# Nanobody substitutions at a helix-and-loop site on a YceI family protein

The site on this target, a YceI family protein from Sphingobacteriaceae, mixes methionine, leucine and proline side chains with charged groups and loop backbone. A binder has to cover the greasy parts while giving partners to the polar atoms it takes away from water. Here a nanobody is varied in and around its binding loops, and each variant is compared with the working design, the best one so far. All structures and outcomes are computer predictions, not measurements.

Target sequence: MKTSGLLLCLFFALGAHAQGTVYTSKEIKSRIYSEAPMENIEAVSAKGISVLNAATGEIQVTIPIRSFQFKKSLMQEHFNENYLESDKYPNAVFKGRINGPLTLTDGEYKVTVTGDLDVHGVKQQRTISGTIRISKGVVSINSVFMVMCKDHNIKIPTLVFKNIAESIQVSISGNYTIYSAPKP

Starting nanobody: EVQLVESGGGLVQPGGSLRLSCAASGRTSSSVIMAWFRQAPGQEREFVAGISGYNDKTLYADSVRGRFTNSRDNSKNTLYLQMNSLRAEDTAVYYCAAWTKLGDKGALSPKEYDYWGQGTLVTVSS

The two are predicted to dock like this:
Amino acid sequence: MKTSGLLLCLFFALGAHAQGTVYTSKEIKSRIYSEAPMENIEAVSAKGISVLNAATGEIQVTIPIRSFQFKKSLMQEHFNENYLESDKYPNAVFKGRINGPLTLTDGEYKVTVTGDLDVHGVKQQRTISGTIRISKGVVSINSVFMVMCKDHNIKIPTLVFKNIAESIQVSISGNYTIYSAPKP
Amino acid sequence: EVQLVESGGGLVQPGGSLRLSCAASGRTSSSVIMAWFRQAPGQEREFVAGISGYNDKTLYADSVRGRFTNSRDNSKNTLYLQMNSLRAEDTAVYYCAAWTKLGDKGALSPKEYDYWGQGTLVTVSS
Repeated sequence: MKTSGLLLCLFFALGAHAQGTVYTSKEIKSRIYSEAPMENIEAVSAKGISVLNAATGEIQVTIPIRSFQFKKSLMQEHFNENYLESDKYPNAVFKGRINGPLTLTDGEYKVTVTGDLDVHGVKQQRTISGTIRISKGVVSINSVFMVMCKDHNIKIPTLVFKNIAESIQVSISGNYTIYSAPKP
Repeated sequence: EVQLVESGGGLVQPGGSLRLSCAASGRTSSSVIMAWFRQAPGQEREFVAGISGYNDKTLYADSVRGRFTNSRDNSKNTLYLQMNSLRAEDTAVYYCAAWTKLGDKGALSPKEYDYWGQGTLVTVSS
């Protein structure tokens, strides 16, 4: 019966090799926040999508700009029409690679990811810190980082004496599942 | 289009109080800022207080901070300016204004405001 256990291990290894390297998510949560006296920004999207290749460390996160929800419709309208111009630039996209090796064993790993952040049609190379948690086949990510509006040619009018809305805190989280190719 | 009508001006003694009202109608939900300005004889219009359409927070000019309170009744689409501890230098015509088109001069500049009321006179005199 130990020979049967060995055959099962080989069978799972062969199956996992075909499916165990790519993870996807359709539920990436993003929060943007900046505090300012008259023009603070706070919005949440739950419509981000992501692909993670665990073998190469390559990751892409795509967040539709129109999926950000604000408490006030005026800010949401101006965010889309005037600030991010979402008709012309419909997505925020990060394409990068996790620095160093990524193991799939259960645990929590502090990582950095280097890649291009494309917001408002402007790419900026970023190294972003985050955490990857692996638990029983579920891969979870969490990251908090700052984005400068000027780095992406985003002009938020100075409603008051200037300044604070120039830096936006971005919080990203989400869970991935192993990608299974559609059956032919 | 926004329409603004002020009321509540009058004559008051120093140290007294007045409450101004600004009844707003039309497309008021498009206003980035609704604000009070004032103009004394021979002076430029100056910002008094403004409320953000983005977050409902109020900014006050330093000269009125602690004495004036800006508030909004959304059910009546009306702004209020409660003016306490009035001084002679508060004598002015007070205007309600709305900023609906984004610009780059900021909330303190009257040039950013595309809709104005007719004004209401406040006189502080003994």

Residues are numbered sequentially along each chain, not by an antibody scheme. Every substitution is in the nanobody.

## Gly103 to Arg and Ala107 to Gly

In CDR3, Gly103 grazes target Pro157, and Ala107 shares a backbone hydrogen bond with target Leu159. The pair of substitutions is predicted to be deleterious, and no reliable complex emerges. Removing one glycine and adding another may change the loop's preferred shape, though neither can be blamed alone.

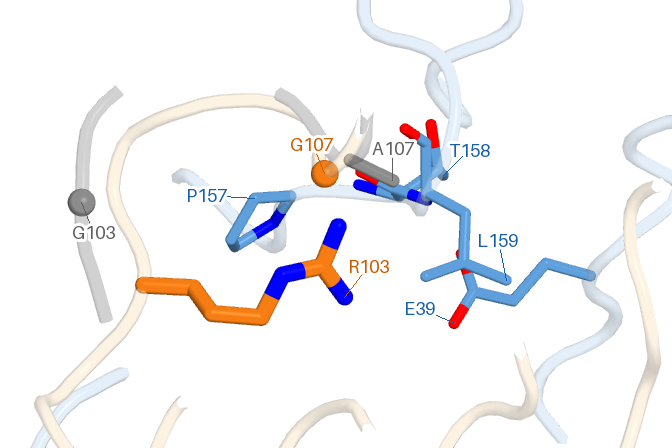
Gly103 to Arg and Ala107 to Gly near target Pro157, Thr158 and Leu159, with old side chains gray, new ones orange and target residues blue. The close-ups each come from a single predicted structure, whose polar contacts are dashed; the text counts only contacts that most of the models share.

## Val32 to Gly

Val32, in CDR1, rests against target Leu159. Glycine here scores far below the working design, with no dependable placement on the target. Deleting the side chain probably leaves a hydrophobic gap and loosens the loop.

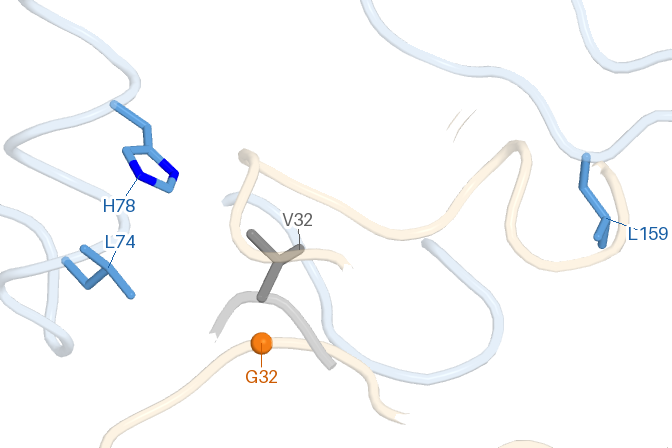
Val32 to Gly beside target Leu74, His78 and Leu159.

## Val32 to Phe and Trp99 to Lys

Val32 and the CDR3 residue Trp99 both lean on target Leu159. Replacing them is predicted to diminish binding, and the docking becomes uncertain. Phenylalanine may be too bulky, or lysine's charge may suit the leucine poorly.

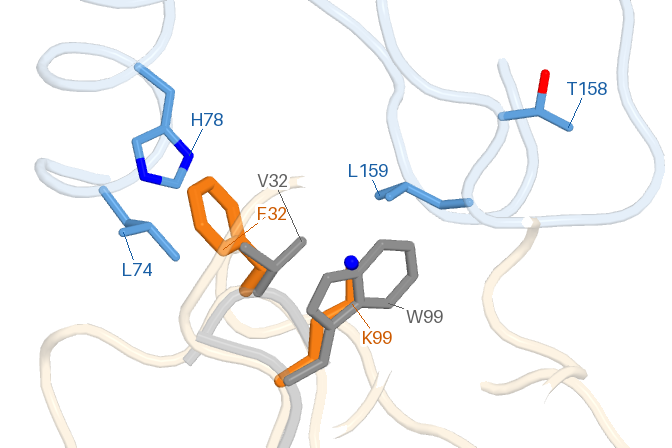
Val32 to Phe and Trp99 to Lys, overlaid on the working design's pose, near target His78 and Leu159.

## Tyr54 to Phe and Leu108 to Tyr

Tyr54, in CDR2, lies against target Glu39, Leu74, Met75, His78 and Leu159, and hydrogen-bonds to His78 and Tyr83. Leu108, in CDR3, meets target Phe161. This variant is predicted to be strongly deleterious and has no convincing pose. It removes a hydroxyl from one contact and adds a larger, more polar group at another, and either could be responsible.

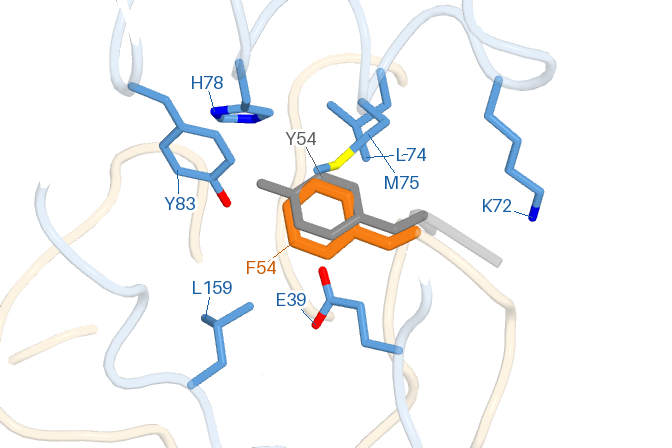
Tyr54 to Phe among target Glu39, Leu74, Met75, His78 and Tyr83.

## Tyr54 to Trp

Tyr54 is now changed alone, in its niche beside target Met75, His78 and Tyr83. Predicted binding falls sharply with tryptophan, and the model cannot settle on a complex. The indole is aromatic, but it is wider and probably cannot reproduce tyrosine's hydrogen bonds.

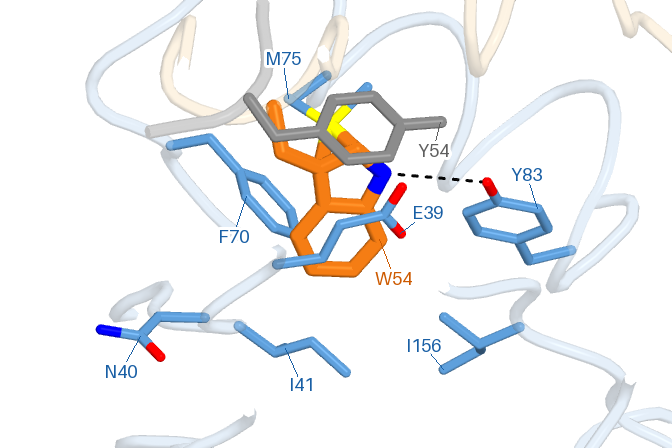
Tyr54 to Trp near target Glu39, Phe70, Met75 and Tyr83.

## Tyr54 to Arg and Leu108 to Lys

Positive charges replace Tyr54, which touches target Leu74 and Met75 among others, and Leu108, which touches target Phe161. The variant scores well below the working design and lacks a trustworthy pose. Even with target Glu39 nearby, putting charges against these nonpolar surfaces is likely to be costly.

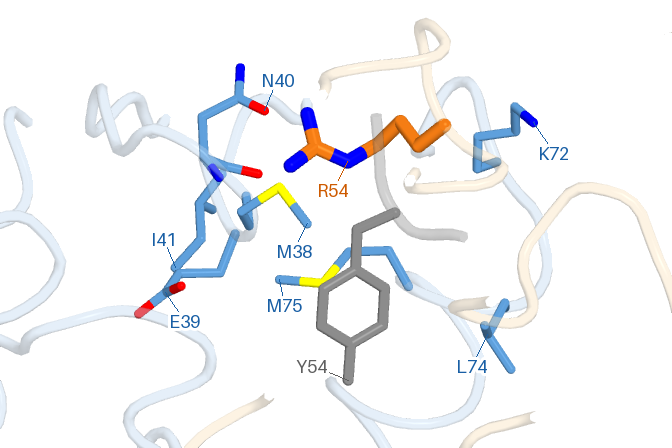
Tyr54 to Arg, overlaid on the working design's pose, near target Glu39, Lys72, Leu74 and Met75.

## Tyr54 to Phe

This single substitution keeps the ring of Tyr54 and removes the hydroxyl, its likely link to target His78 and Tyr83. It is predicted to diminish binding greatly, leaving the complex ill defined. The loss of one oxygen is enough, without any change at Leu108, which suggests that the hydrogen bonds hold the ring in position.

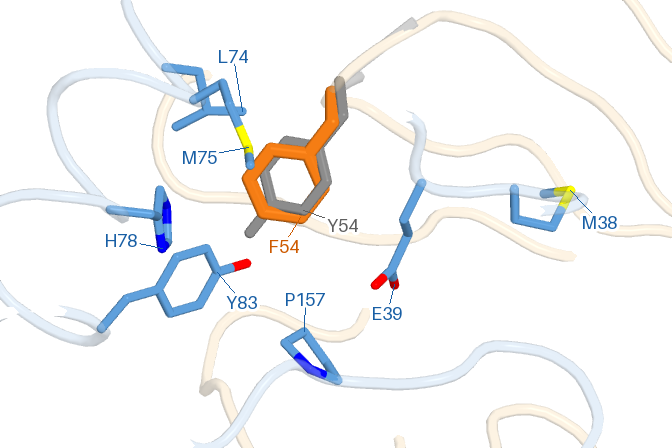
Tyr54 to Phe beside target Met75, His78 and Tyr83.

## Gly53 to Val and Asp56 to Leu

In CDR2, Gly53 brushes target Lys72 and Leu74, while Asp56 forms a salt bridge with that lysine. The predicted effect is severely deleterious, and no credible binding mode remains. Leucine cannot pair with the lysine's charge, and a branched valine may strain the turn next to Tyr54. The two effects cannot be separated.

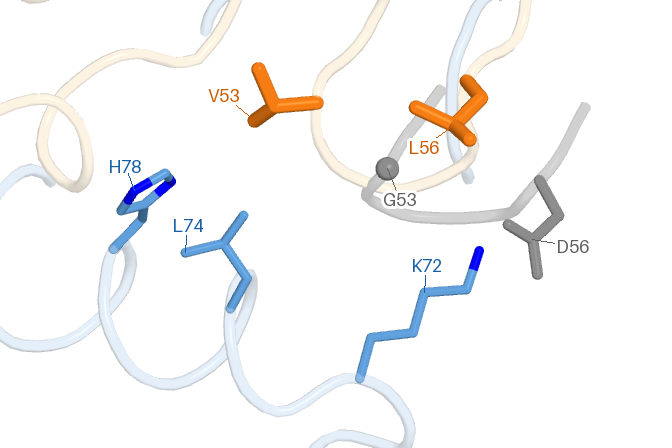
Gly53 to Val and Asp56 to Leu near target Lys72, Leu74 and His78.

## Thr58 to Gly

Thr58, at the end of CDR2, makes only glancing contact with target Met38. The glycine variant scores far below the working design and is not placed with confidence. So small a contact does not explain the loss; threonine may instead stiffen the strand that supports the loop.

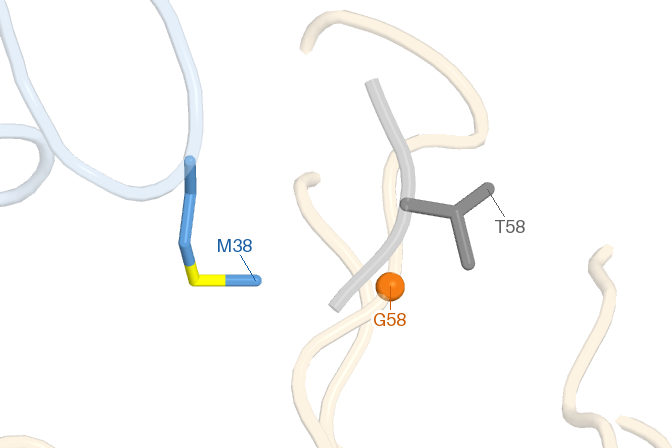
Thr58 to Gly next to target Met38.

## Ser52 to Asp and Leu102 to Arg

Ser52, in CDR2, touches target Met38 and hydrogen-bonds to its backbone. Leu102, in CDR3, lies against target His78, Asn82 and Pro157. Together the substitutions are predicted to weaken binding drastically, and the pose is unresolved. Both put a charge where a neutral residue made contact, and this variant cannot tell which is poorly tolerated.

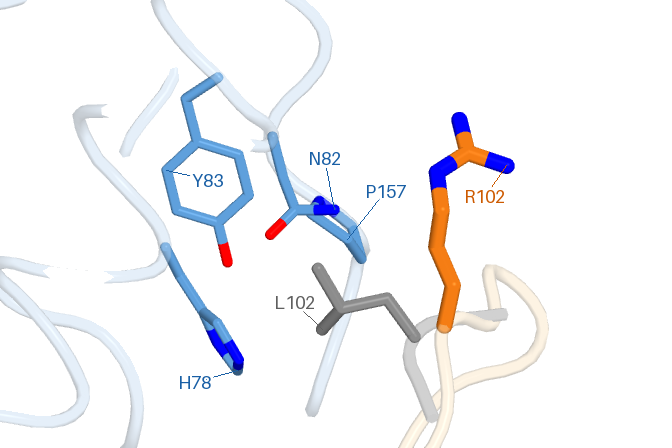
Leu102 to Arg, overlaid on the working design's pose, near target His78, Asn82, Tyr83 and Pro157.

## Asn55 to Trp

The CDR2 residue Asn55 sits against target Met38 and Asn40, with hydrogen bonds to Asn40 and the backbone of Pro37. Tryptophan is predicted to be highly deleterious, yielding no reliable arrangement of the two chains. A compact amide probably fits along this target loop in a way that a large ring cannot.

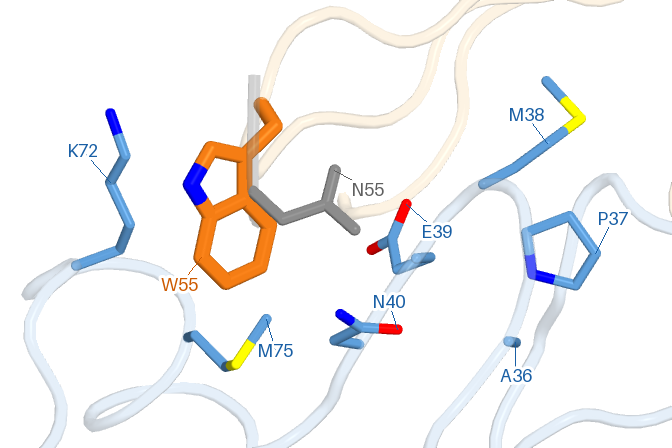
Asn55 to Trp beside target Pro37, Met38, Glu39 and Asn40.

## Ser29 to Gln

Ser29, in CDR1, only skims target Leu74. The substitution is predicted to be neutral, and the working design is still the starting nanobody. Glutamine makes the same faint contact, although nanobody Ile33 now touches target Leu159. The longer side chain probably stays mostly in solvent.

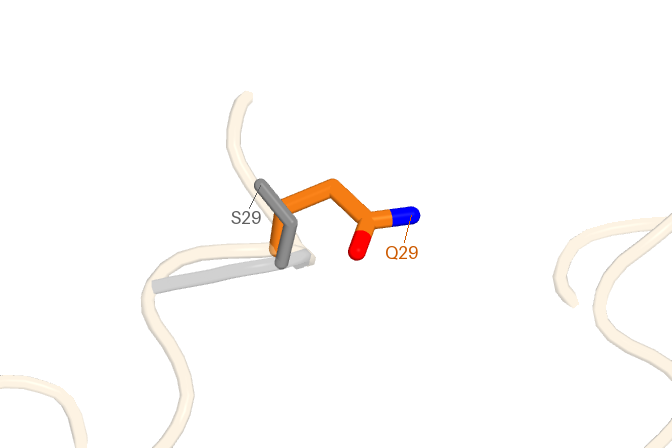
Ser29 to Gln, with no target residue close enough to be drawn.

## Gly53 to Ser and Leu102 to Arg

Gly53 is at the margin of target Lys72 and Leu74, and Leu102 contacts target His78, Asn82 and Pro157. This pair is predicted to boost binding, and both substitutions enter the working design.

Arg102 forms a salt bridge with target Glu85, hydrogen-bonds to the backbones of Asn82 and Asn153, and lies along Asn82, Glu85 and Lys155. Ser53 just reaches target Leu74. The pose also shifts: nanobody Arg27 pairs with target Glu81, the backbone of Ser29 bonds to target His78, and Val32 gains contact with target Met38. Val32 and Tyr54 leave target Leu159, and Ser52 loses its hydrogen bond to target Met38.

Arginine's new partners offer a plausible reason for the gain, but neither substitution is tested alone. Since Arg102 also appeared alongside Asp52, that earlier loss may reflect the aspartate or the absence of Ser53.

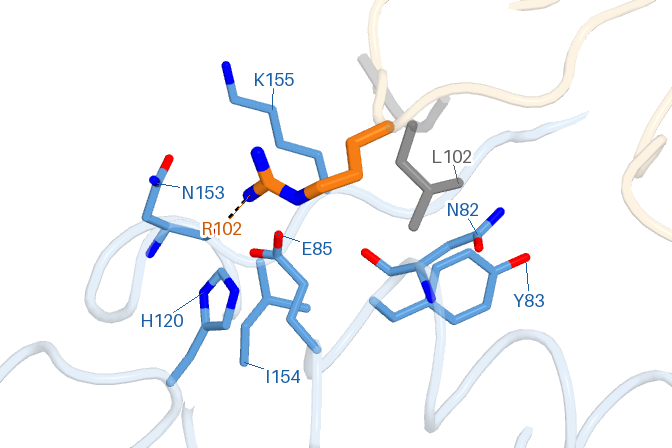
Leu102 to Arg, with the two nanobodies superimposed, near target Asn82, Glu85, Asn153 and Lys155.

## Ser30 to His

Ser30, in CDR1, lightly touches target His78 and Asn82. With histidine, the variant scores below the working design. His30 hydrogen-bonds to target Glu81, but the salt bridge from nanobody Arg27 to that glutamate disappears. The new bond seems to displace a more useful one.

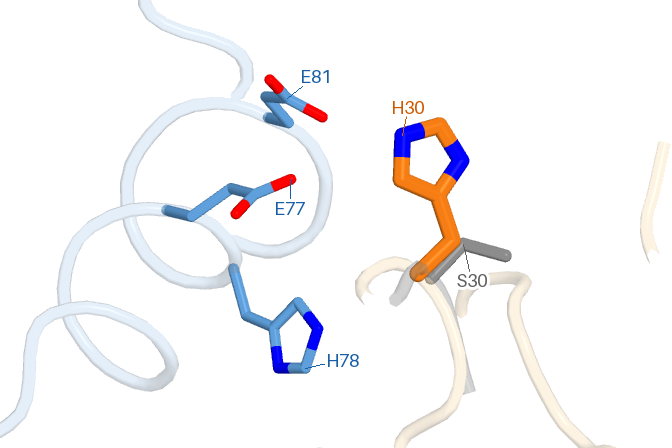
Ser30 to His near target Glu77, His78 and Glu81.

## Thr58 to Arg and Leu108 to Pro

Thr58 now grazes target Leu159, and Leu108 still rests on target Phe161. A large drop in binding is predicted for the pair, with no well-supported complex. Proline could distort CDR3 and cover less of the phenylalanine, while arginine brings a charge near a hydrophobic patch. Either could account for the result.

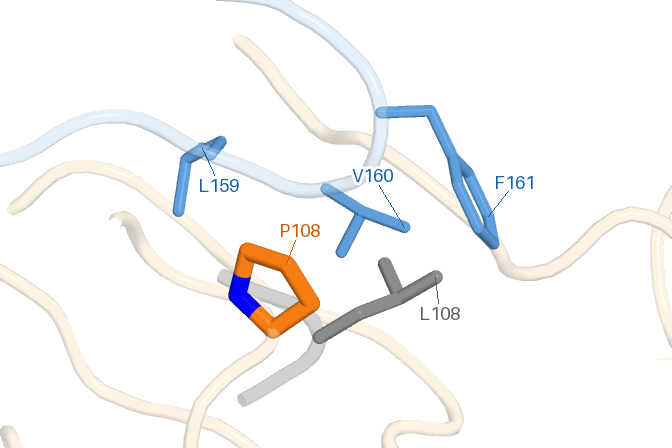
Leu108 to Pro near target Leu159, Val160 and Phe161.

## Gly50 to Phe and Arg102 to Lys

Gly50, at the start of CDR2, hardly contacts target Leu159. Arg102 links target Glu85 with the backbones of Asn82 and Asn153. The variant scores far below the working design, and its orientation is uncertain. Lysine keeps the charge but lacks arginine's broad fan of hydrogen-bond donors. Phenylalanine in place of glycine could equally cause a clash.

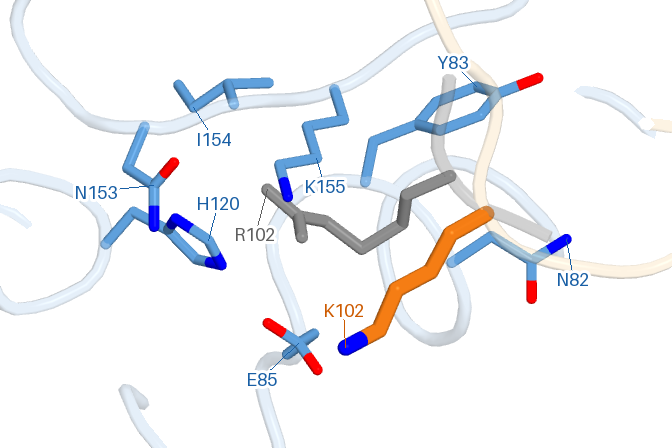
Arg102 to Lys near target Asn82, Glu85, Asn153 and Lys155.

## Val32 to Ile

In the working design, Val32 sits among target Met38, His78 and Pro157. Isoleucine is predicted to be strongly beneficial and is carried forward. It keeps all three contacts and also reaches target Tyr83, although nanobody Ala107 loses a backbone hydrogen bond to target Val160.

One extra carbon probably fills the pocket better while preserving valine's branched shape. This agrees with the predicted loss for glycine, and with the possibility that phenylalanine is too large, though both were tried before the pose shifted.

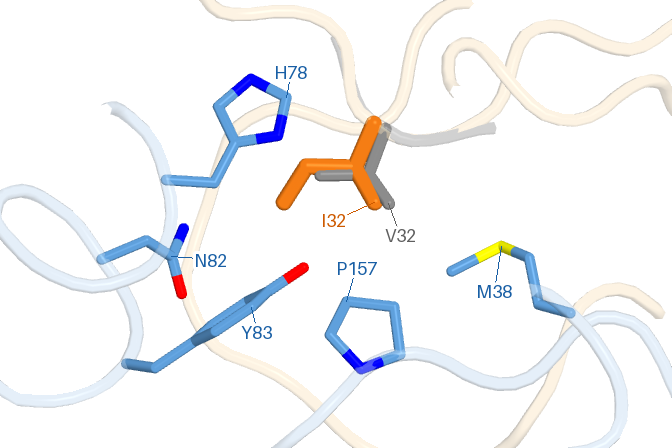
Val32 to Ile among target Met38, His78, Tyr83 and Pro157.

## Tyr54 to Asp and Ala107 to Ser

Tyr54 contacts target Met38, Glu39, Leu74, Met75 and His78, hydrogen-bonds to His78 and Tyr83, and bonds through its backbone to Lys72. Ala107 touches target Leu159 and pairs with the backbone of Thr158. These substitutions are predicted to be heavily deleterious, and no firm pose is found. Aspartate removes the ring and brings a negative charge near target Glu39. That fits the other Tyr54 results, but a contribution from serine cannot be excluded.

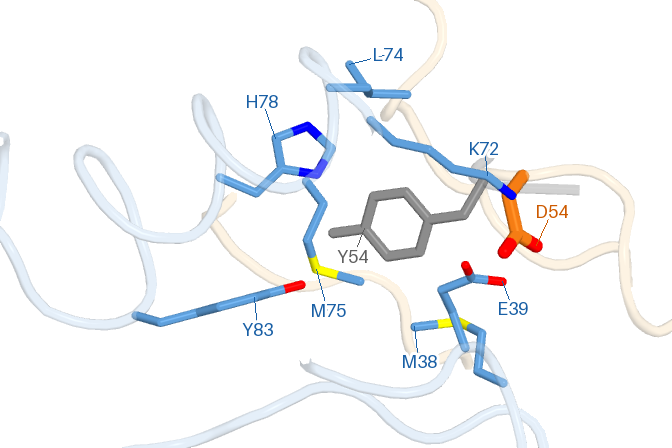
Tyr54 to Asp, overlaid on the working design's pose, near target Glu39, Met75, His78 and Tyr83.

## The resulting design

The best design overall carries Val32 to Ile, Gly53 to Ser and Leu102 to Arg. It scores far above the starting nanobody, and its interface is predicted with confidence.

Final nanobody: EVQLVESGGGLVQPGGSLRLSCAASGRTSSSIIMAWFRQAPGQEREFVAGISSYNDKTLYADSVRGRFTNSRDNSKNTLYLQMNSLRAEDTAVYYCAAWTKRGDKGALSPKEYDYWGQGTLVTVSS

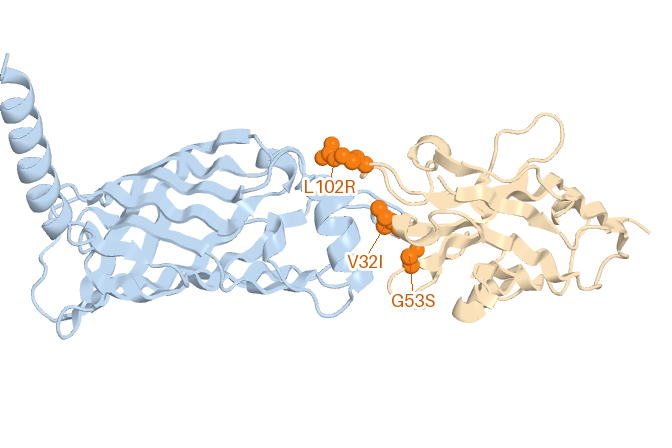
The whole final complex, with the target pale blue, the nanobody pale orange and the side chains that differ from the start as orange spheres.

## What this target wants from a binder

The predictions favor a closely fitted core at nanobody positions 54 and 32. Position 54 calls for tyrosine, whose ring covers target Leu74 and Met75 while it hydrogen-bonds to His78 and Tyr83. Position 32 does best with isoleucine, a medium-sized branched side chain among target Met38, His78, Tyr83 and Pro157.

At the edge of that core, the favored design has complementary charges: Arg27 to target Glu81, and Arg102, introduced together with Ser53, to target Glu85 and nearby backbone. It also keeps nonpolar Ile33, Leu59, Trp99, Ala107 and Leu108 against the target loop from Pro157 to Phe161, although none of these five is varied alone.

The predictions argue against replacing Tyr54, even with another aromatic residue, against glycine at positions 32 or 58, and against a bulky ring in place of Asn55. Less certainly, because the evidence comes from paired substitutions, they discourage new charges against the hydrophobic patches. They also disfavor adding a hydrogen bond at the price of an existing salt bridge, as histidine does at position 30.